Student: A phenylalanine sits on a helix of this target, a DUF1232 domain-containing protein, amid aliphatic side chains and arginines. What suits such a site?

The target is: MRRSGSTMRRRLVRIFDRGRETIDQEGIRSALHRAGRTIGELERKGIPDVLRKIWEDVRDMYALLRDSLAGRYSVPFRTIAAIAVTLLYLANPLDLIPDFIPGVGYIDDVFIVTLCLRFIATDLQAYRRWRSKQEGAEGS

The starting nanobody is: DVQLVESGGGLVQPGGSLRLSCAASESIDDFDGLAWYRQGPGEQRELVAVILIYDIIFYADSVKGRFTISRDNAKNMVYLLMSNLRPEDTAVYYCNRYGEDPWGQGTQVTVSS

The predicted pose of the binder on its target:
């Protein structure tokens, strides 16, 4: 049996899939806490240009996770897990990849966010509509 | 599965230019990453350029400023425009979904005086 050599895409897909299949409630709460700190730090220090194009998506994933854990909005656990793994990776990839080598910049971060966005697409779209109604609507 | 077929390689003098093409067998609109890699004799395959969601682009330092990756979703094509070529750019160039197996045959680029 010939196994494909480890490639960056396959490695990140494996991390995303295995992470979302194994993460528990403690890991999910840790992801929310650590992501909040990391997002706050980046917004204070300046968001790297390459992350700027996906930053609204990152914030919306964070907001969905927070609203879900607070009981304000309901999504399937698979969506919660996917977001949590992605945010945990952004906050500290060493928790998911012990031999992480930071020198490639943010390629991995952009890619894993992309995987998450595609995995949760329908739920995220619904959340954005729900949130928009909460902010501006009066009877819808 | 999606096939990605490289073309456009050849023999070129130092300082010259080539445009590599990568034809996909189906739509690339939803691809999460499209990349060019290269492998010189006896070397490991290395990432040259990648284009990701929202056309976020990364280049290897060795090619920055000389190579340009682009894509044309309507034609299902990815391109690598190589300028100011050097002997060390000699390699087989591969187009790929950010390192996903299987790899195509590649297209040989040889830079020699």
């Amino acid at each position: 049996m010939r196994r494909s050599g480890s490639t960056m895409r396959r490695r990140l897909v494996r991390i995303f899939d295995r992470g979302r299949e194994t993460i528990d409630q403690e890991g999910i709460r840790s992801a929310l806490h650590r992501a909040g700190r990391t997002i706050g730090e980046l917004e204070r220090k300046g968001i790297p240009d390459v992350l700027r194009k996906i930053w609204e998506d990152v914030r919306d994933m964070y907001a969905l996770l927070r609203d879900s854990l607070a009981g304000r909005y309901s999504v399937p656990f698979r969506t919660i897990a996917a977001i949590a793994v992605t945010l945990l990776y952004l906050a500290n990839p060493l928790d998911l990849i012990p031999d992480f080598i930071p020198g490639v910049g943010y390629i991995d971060d952009v890619f894993i966010v992309t995987l998450c966005l595609r995995f949760i697409a329908t739920d995220l779209q619904a959340y954005r509509r729900w949130r928009s109604k909460q902010e501006g609507a009066e009877g819808s | 599965d999606v096939q990605l077929v490289e073309s456009g390689g050849g023999l070129v003098q130092p300082g010259g230019s080539l445009r590599l093409s990568c034809a996909a067998s189906e739509s690339i609109d939803d691809f999460d990453g499209l990349a060019w890699y290269r492998q010189g004799p006896g070397e490991q395959r290395e990432l040259v350029a990648v284009i990701l969601i929202y056309d976020i682009i990364f280049y290897a330092d060795s090619v920055k400023g000389r190579f340009t990756i682009s894509r044309d979703n309507a034609k299902n094509m990815v391109y690598l425009l190589m300028s100011n070529l050097r002997p060390e750019d000699t390699a087989v160039y591969y187009c790929n979904r950010y390192g996903e197996d299987p790899w195509g045959q590649g297209t040989q680029v040889t830079v020699s005086s």

Tutor: We can compare each mutant with the reference, the best design so far. All structures and shifts in binding here come from computation, not measurement. Numbering is sequential along each chain, not an antibody scheme.

Student: The binder's Tyr98, in CDR3, rests against target Met8, Arg9, Ile107 and Phe111. Would Tyr98Asn lose grip?

Tutor: Yes, its predicted grip loosens. No reliable pose emerges, but asparagine is probably too small and polar to replace the ring.

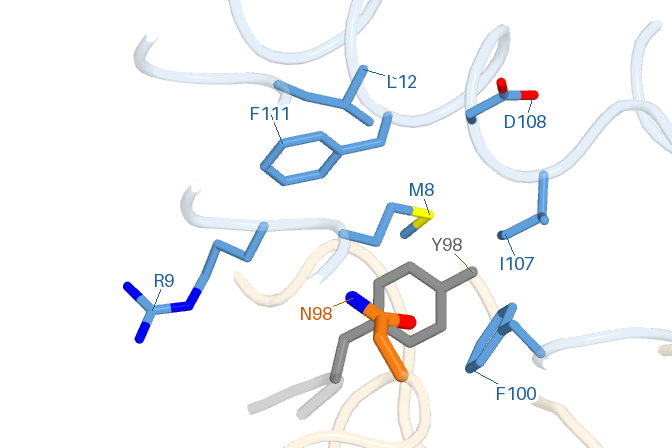
Tyr98Asn, with the old side chain gray, the new one orange, and target residues, including Arg9, Ile107 and Phe111, blue. In every panel, a dashed line is a polar contact in that particular model; the text follows the consensus of the predictions, so the two can differ.

Student: Is binding lost with Tyr98Gln, at that same patch?

Tutor: Yes, predicted binding declines, and the pose is again uncertain. A longer amide seems no substitute for an aromatic face.

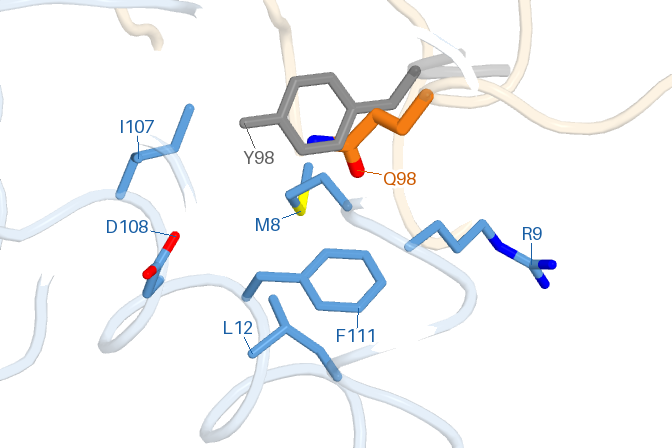
Tyr98Gln beside target Met8, Arg9, Ile107 and Phe111.

Student: In CDR2, Tyr54 touches target Lys53 and Ile54, hydrogen-bonds to Asp57, and has a backbone hydrogen bond with Lys53. True or false: Tyr54His changes binding very little.

Tutor: True, as modelled, so the reference stays. Histidine only grazes target Leu117, but the binder shifts, and its Asp32 and Ile53 gain contacts with target Arg118, which may compensate.

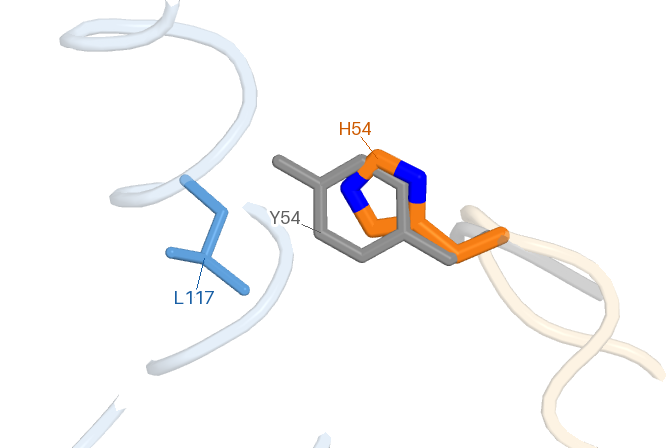
Tyr54His near target Leu117, with the old binder overlaid on the new pose.

Student: Tyr98Arg replaces the ring lying against target Arg9, Ile107 and Phe111. How should it rank?

Tutor: Below the reference in predicted binding, with no dependable pose. A positive charge beside Arg9 may add repulsion to the loss of the ring.

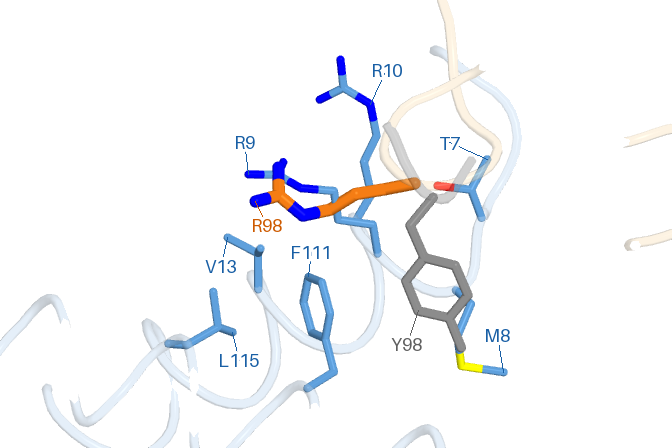
Tyr98Arg overlaid on the earlier pose, near target Arg9, Arg10 and Phe111.

Student: Phe58 in CDR2 contacts target Val50, Tyr106 and Ile107. Your verdict on Phe58Leu: tighter, looser or the same?

Tutor: The same, by prediction, and it isn't adopted. Leucine meets target Val50, Ile107 and Val110, suggesting that another hydrophobic side chain can serve this nonpolar patch.

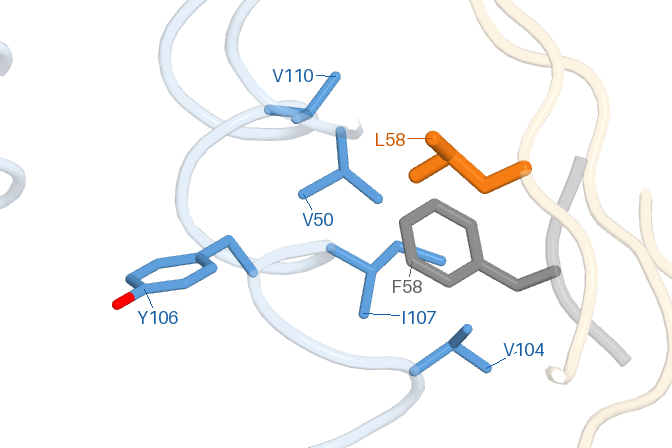
Phe58Leu among target Val50, Tyr106, Ile107 and Val110.

Student: Ile56, also in CDR2, leans on target Lys53 and Val110. Would Ile56Asp loosen the grip?

Tutor: Yes, it is expected to, and the binder can't be placed confidently. Putting a charge against Val110 probably costs more than any pairing with Lys53 repays.

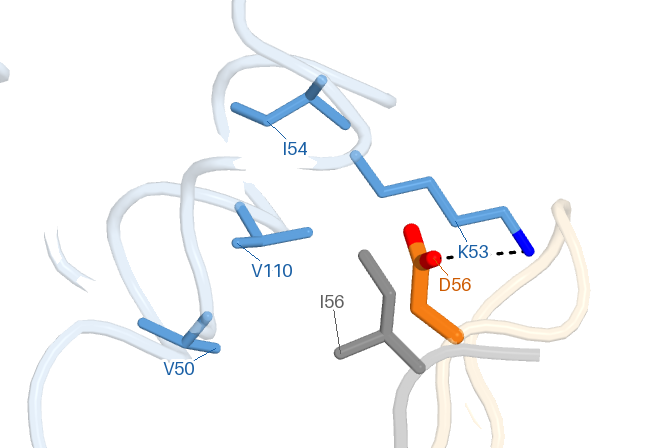
Ile56Asp with target Val50, Lys53, Ile54 and Val110.

Student: Asp32 in CDR1 forms a salt bridge with target Arg9 and touches Phe111. Is binding lost with Asp32Gln?

Tutor: Yes, computed binding declines. There is no trustworthy pose to inspect, but neutral glutamine cannot form a salt bridge, so the charge likely matters.

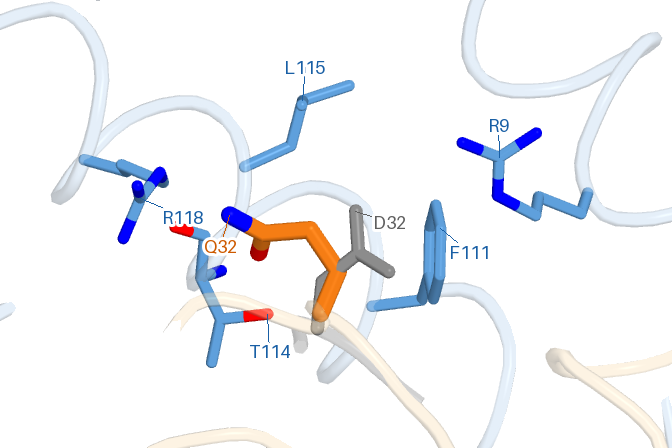
Asp32Gln near target Arg9, Phe111 and Arg118.

Student: Asp101 in CDR3 just brushes target Arg10. True or false: Asp101Gly makes little difference.

Tutor: False; predicted binding improves greatly, and this becomes the reference. Glycine also just brushes Arg10, but the pose moves. Binder Asp32 and Ile53 gain packing against target Leu115, while binder Tyr54 loses its packing and its bond to target Asp57. The local contacts don't explain the gain; perhaps glycine lets the loop settle differently.

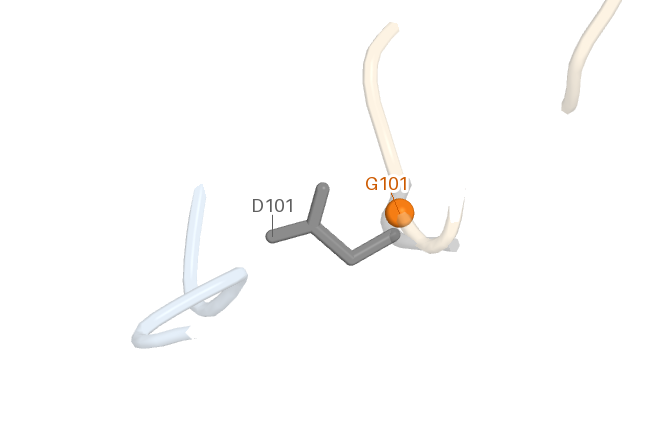
Asp101Gly, with the old binder overlaid on the new pose and no target residue near enough to draw.

Student: Ile53 in CDR2 now lies against target Thr114, Leu115 and Arg118. Where does Ile53Pro rank?

Tutor: Far below the reference, in the prediction. The binder shifts, and proline scarcely reaches Arg118. It probably both removes packing along the helix and constrains the loop's backbone.

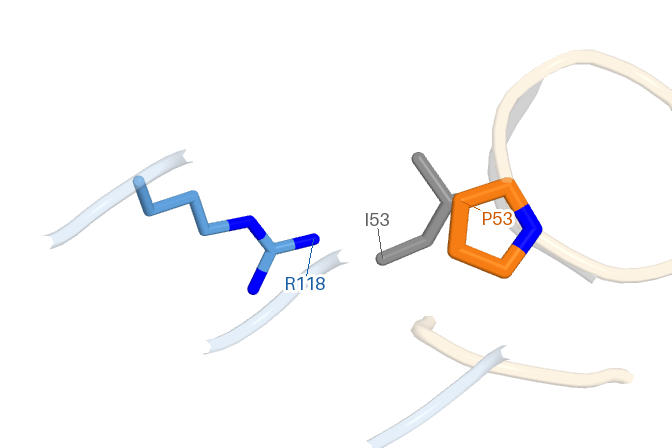
Ile53Pro near target Arg118, with the old binder overlaid on the new pose.

Student: Its neighbour Leu52 touches target Val110 and Phe111. Is Leu52Phe tighter, looser or the same?

Tutor: Tighter, as computed, and it joins Gly101 in the reference. The ring also reaches target Ile107, likely filling the hydrophobic surface better. The pose shifts too: binder Phe31 meets target Leu117 and Arg118, and framework Tyr37 hydrogen-bonds to target Arg9, which loses its salt bridge with binder Asp32.

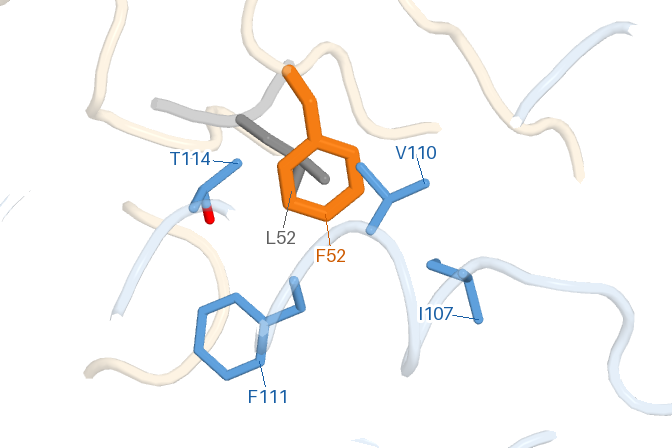
Leu52Phe against target Ile107, Val110, Phe111 and Thr114.

Student: Glu100 in CDR3 has no steady target contact in this reference. Would Glu100Ile lose grip?

Tutor: No, its modelled grip stays about the same, so glutamate remains. Isoleucine settles against target Arg9, but binder Tyr37 loses its contacts there, possibly an even trade.

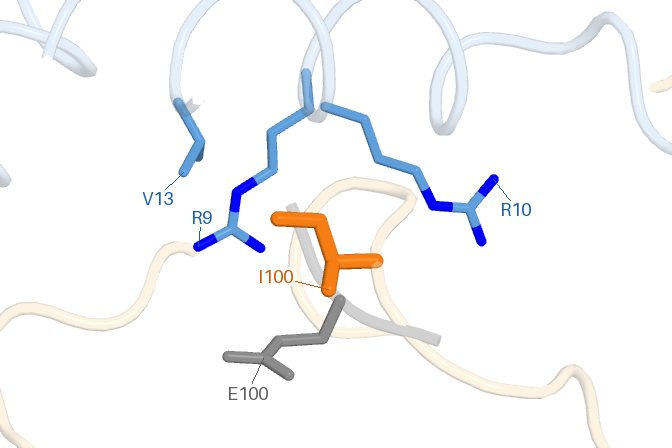
Glu100Ile near target Arg9, Arg10 and Val13.

Student: The binder's Phe52 covers target Ile107, Val110 and Phe111. Is binding lost with Phe52Asn?

Tutor: Yes, predicted binding falls sharply, leaving no convincing pose. A small polar amide presumably covers those nonpolar side chains poorly.

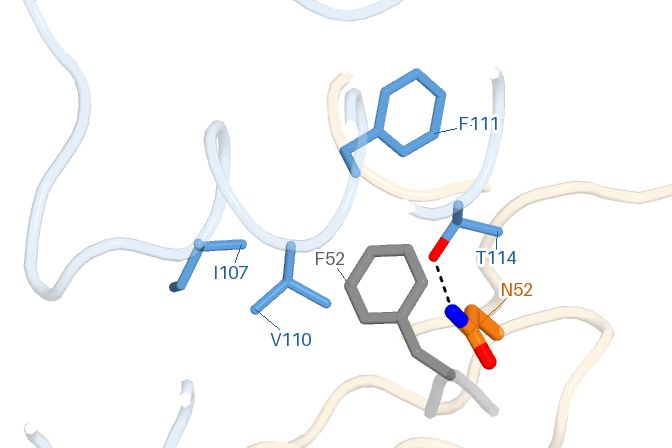
Phe52Asn with target Ile107, Val110, Phe111 and Thr114.

Student: Here the binder's Tyr54 again touches target Lys53 and Ile54 and hydrogen-bonds to Asp57. True or false: Tyr54Lys changes little.

Tutor: False; computed binding deteriorates, although lysine forms a salt bridge with Asp57. The packing is gone, and target Lys53 may repel the new charge. Histidine's tolerance in the starting design hints that a ring suits this spot better.

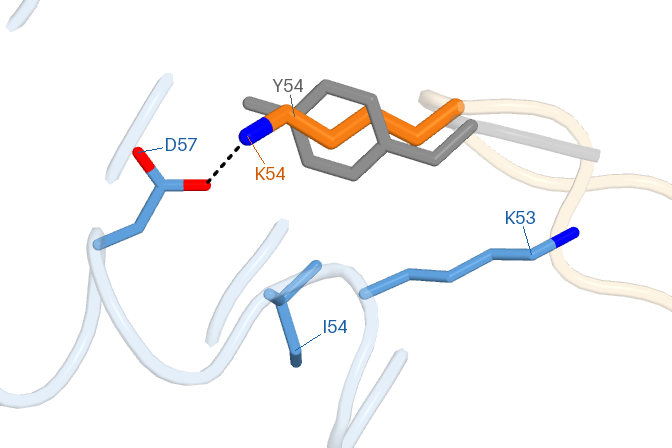
Tyr54Lys beside target Lys53, Ile54 and Asp57.

Student: How does Phe52Ile rank, replacing the ring over target Ile107, Val110 and Phe111?

Tutor: Far below the reference in predicted binding, with its placement unresolved. Hydrophobicity alone seems insufficient. Isoleucine, like leucine, is smaller than phenylalanine, and its branch near the backbone may fit awkwardly.

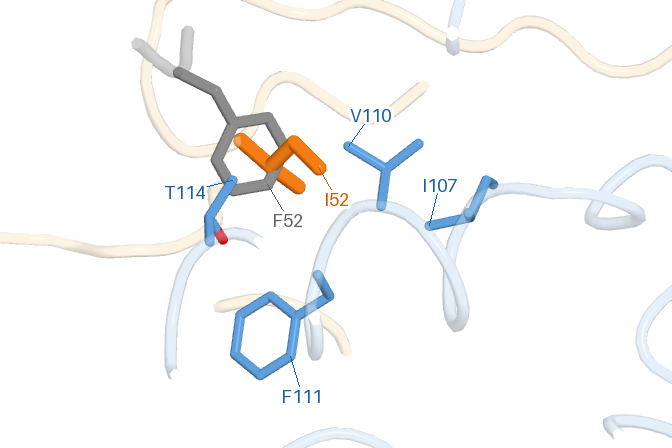
Phe52Ile facing target Ile107, Val110, Phe111 and Thr114.

Student: The binder's Tyr98 now hydrogen-bonds to target Asp108 while touching Arg9, Ile107 and Phe111. What is the verdict on Tyr98Arg in this background?

Tutor: Much looser, by prediction, and without a credible pose. Even with Asp108 nearby, arginine apparently cannot replace the ring's packing.

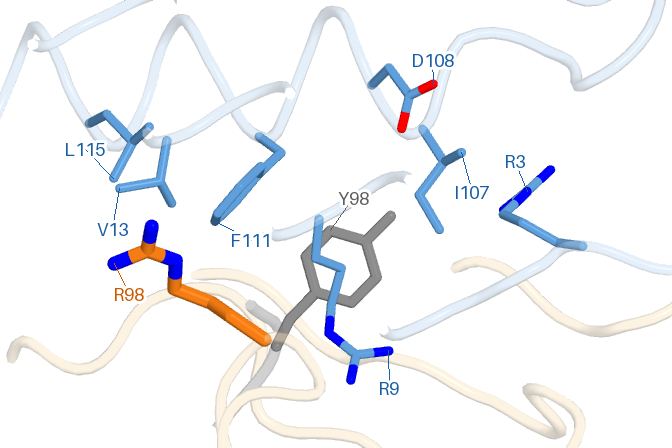
Tyr98Arg overlaid on the earlier pose, near target Arg9, Ile107, Asp108 and Phe111.

Student: Phe31 in CDR1 rests on target Leu117 and Arg118. Would Phe31Tyr lose grip?

Tutor: No, its predicted grip tightens, and the substitution enters the reference. Tyrosine keeps the same partners, while binder Ile53 loses contact with target Thr114 and binder Tyr98 loses its bond to target Asp108. Those contacts don't explain the improvement, though a hydroxyl might suit this partly polar spot.

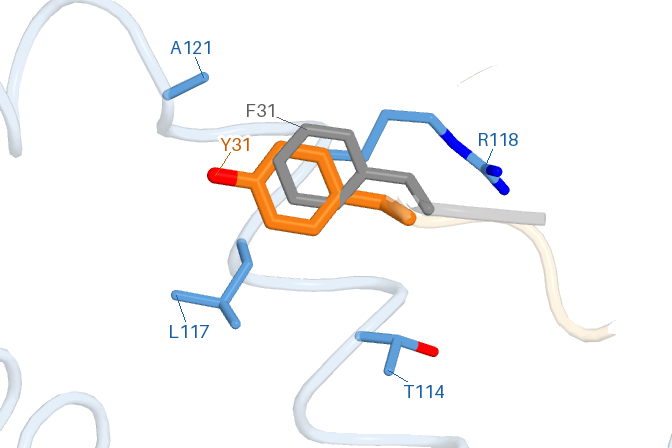
Phe31Tyr beside target Thr114, Leu117, Arg118 and Ala121.

Student: The binder's Asp32 now forms its salt bridge with target Arg118. Is binding lost with Asp32Gly?

Tutor: Yes, modelled binding declines. Glycine makes only glancing contact with target Thr114. Binder Asp29 picks up a salt bridge to Arg118, apparently without making up the loss. As with glutamine, the missing charge is a likely cause.

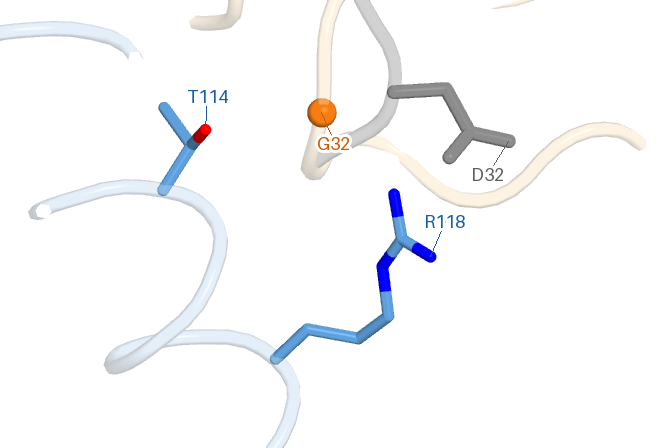
Asp32Gly near target Thr114 and Arg118.

Student: Which design comes out best overall?

Tutor: The one carrying Phe31Tyr, Leu52Phe and Asp101Gly. It is predicted to bind far better than the start, with a confidently modelled interface.

Its sequence is: DVQLVESGGGLVQPGGSLRLSCAASESIDDYDGLAWYRQGPGEQRELVAVIFIYDIIFYADSVKGRFTISRDNAKNMVYLLMSNLRPEDTAVYYCNRYGEGPWGQGTQVTVSS

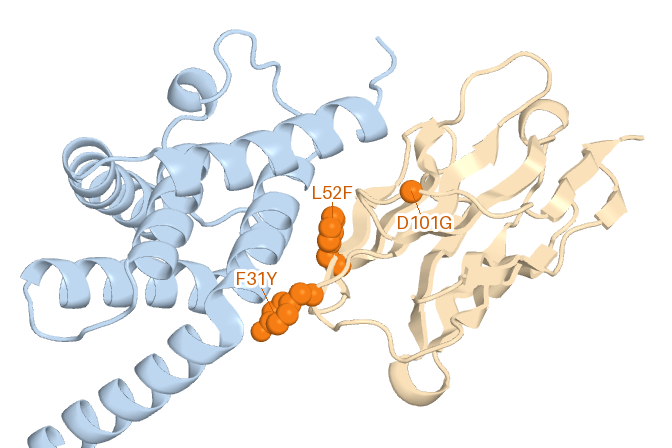
The final complex, with the target pale blue, the binder pale orange, and the substituted positions as orange spheres.

Student: So what does this target want from a binder?

Tutor: The predictions favor aromatic rings at binder positions 52 and 98, covering target Ile107 and Phe111. Around them they favor hydrophobic packing: Ile56 and Phe58 near target Val110, with leucine tolerated at 58 in the starting design. Binder Tyr54 reaches target Asp57, Tyr31 lies on target Leu117 and Arg118, and an acidic residue at 32 pairs with a target arginine. Glycine is preferred over aspartate at 101, perhaps for loop shape.

They disfavor amides or arginine at 98, asparagine or isoleucine at 52, proline at 53, lysine at 54, aspartate at 56, and removing the charge at 32.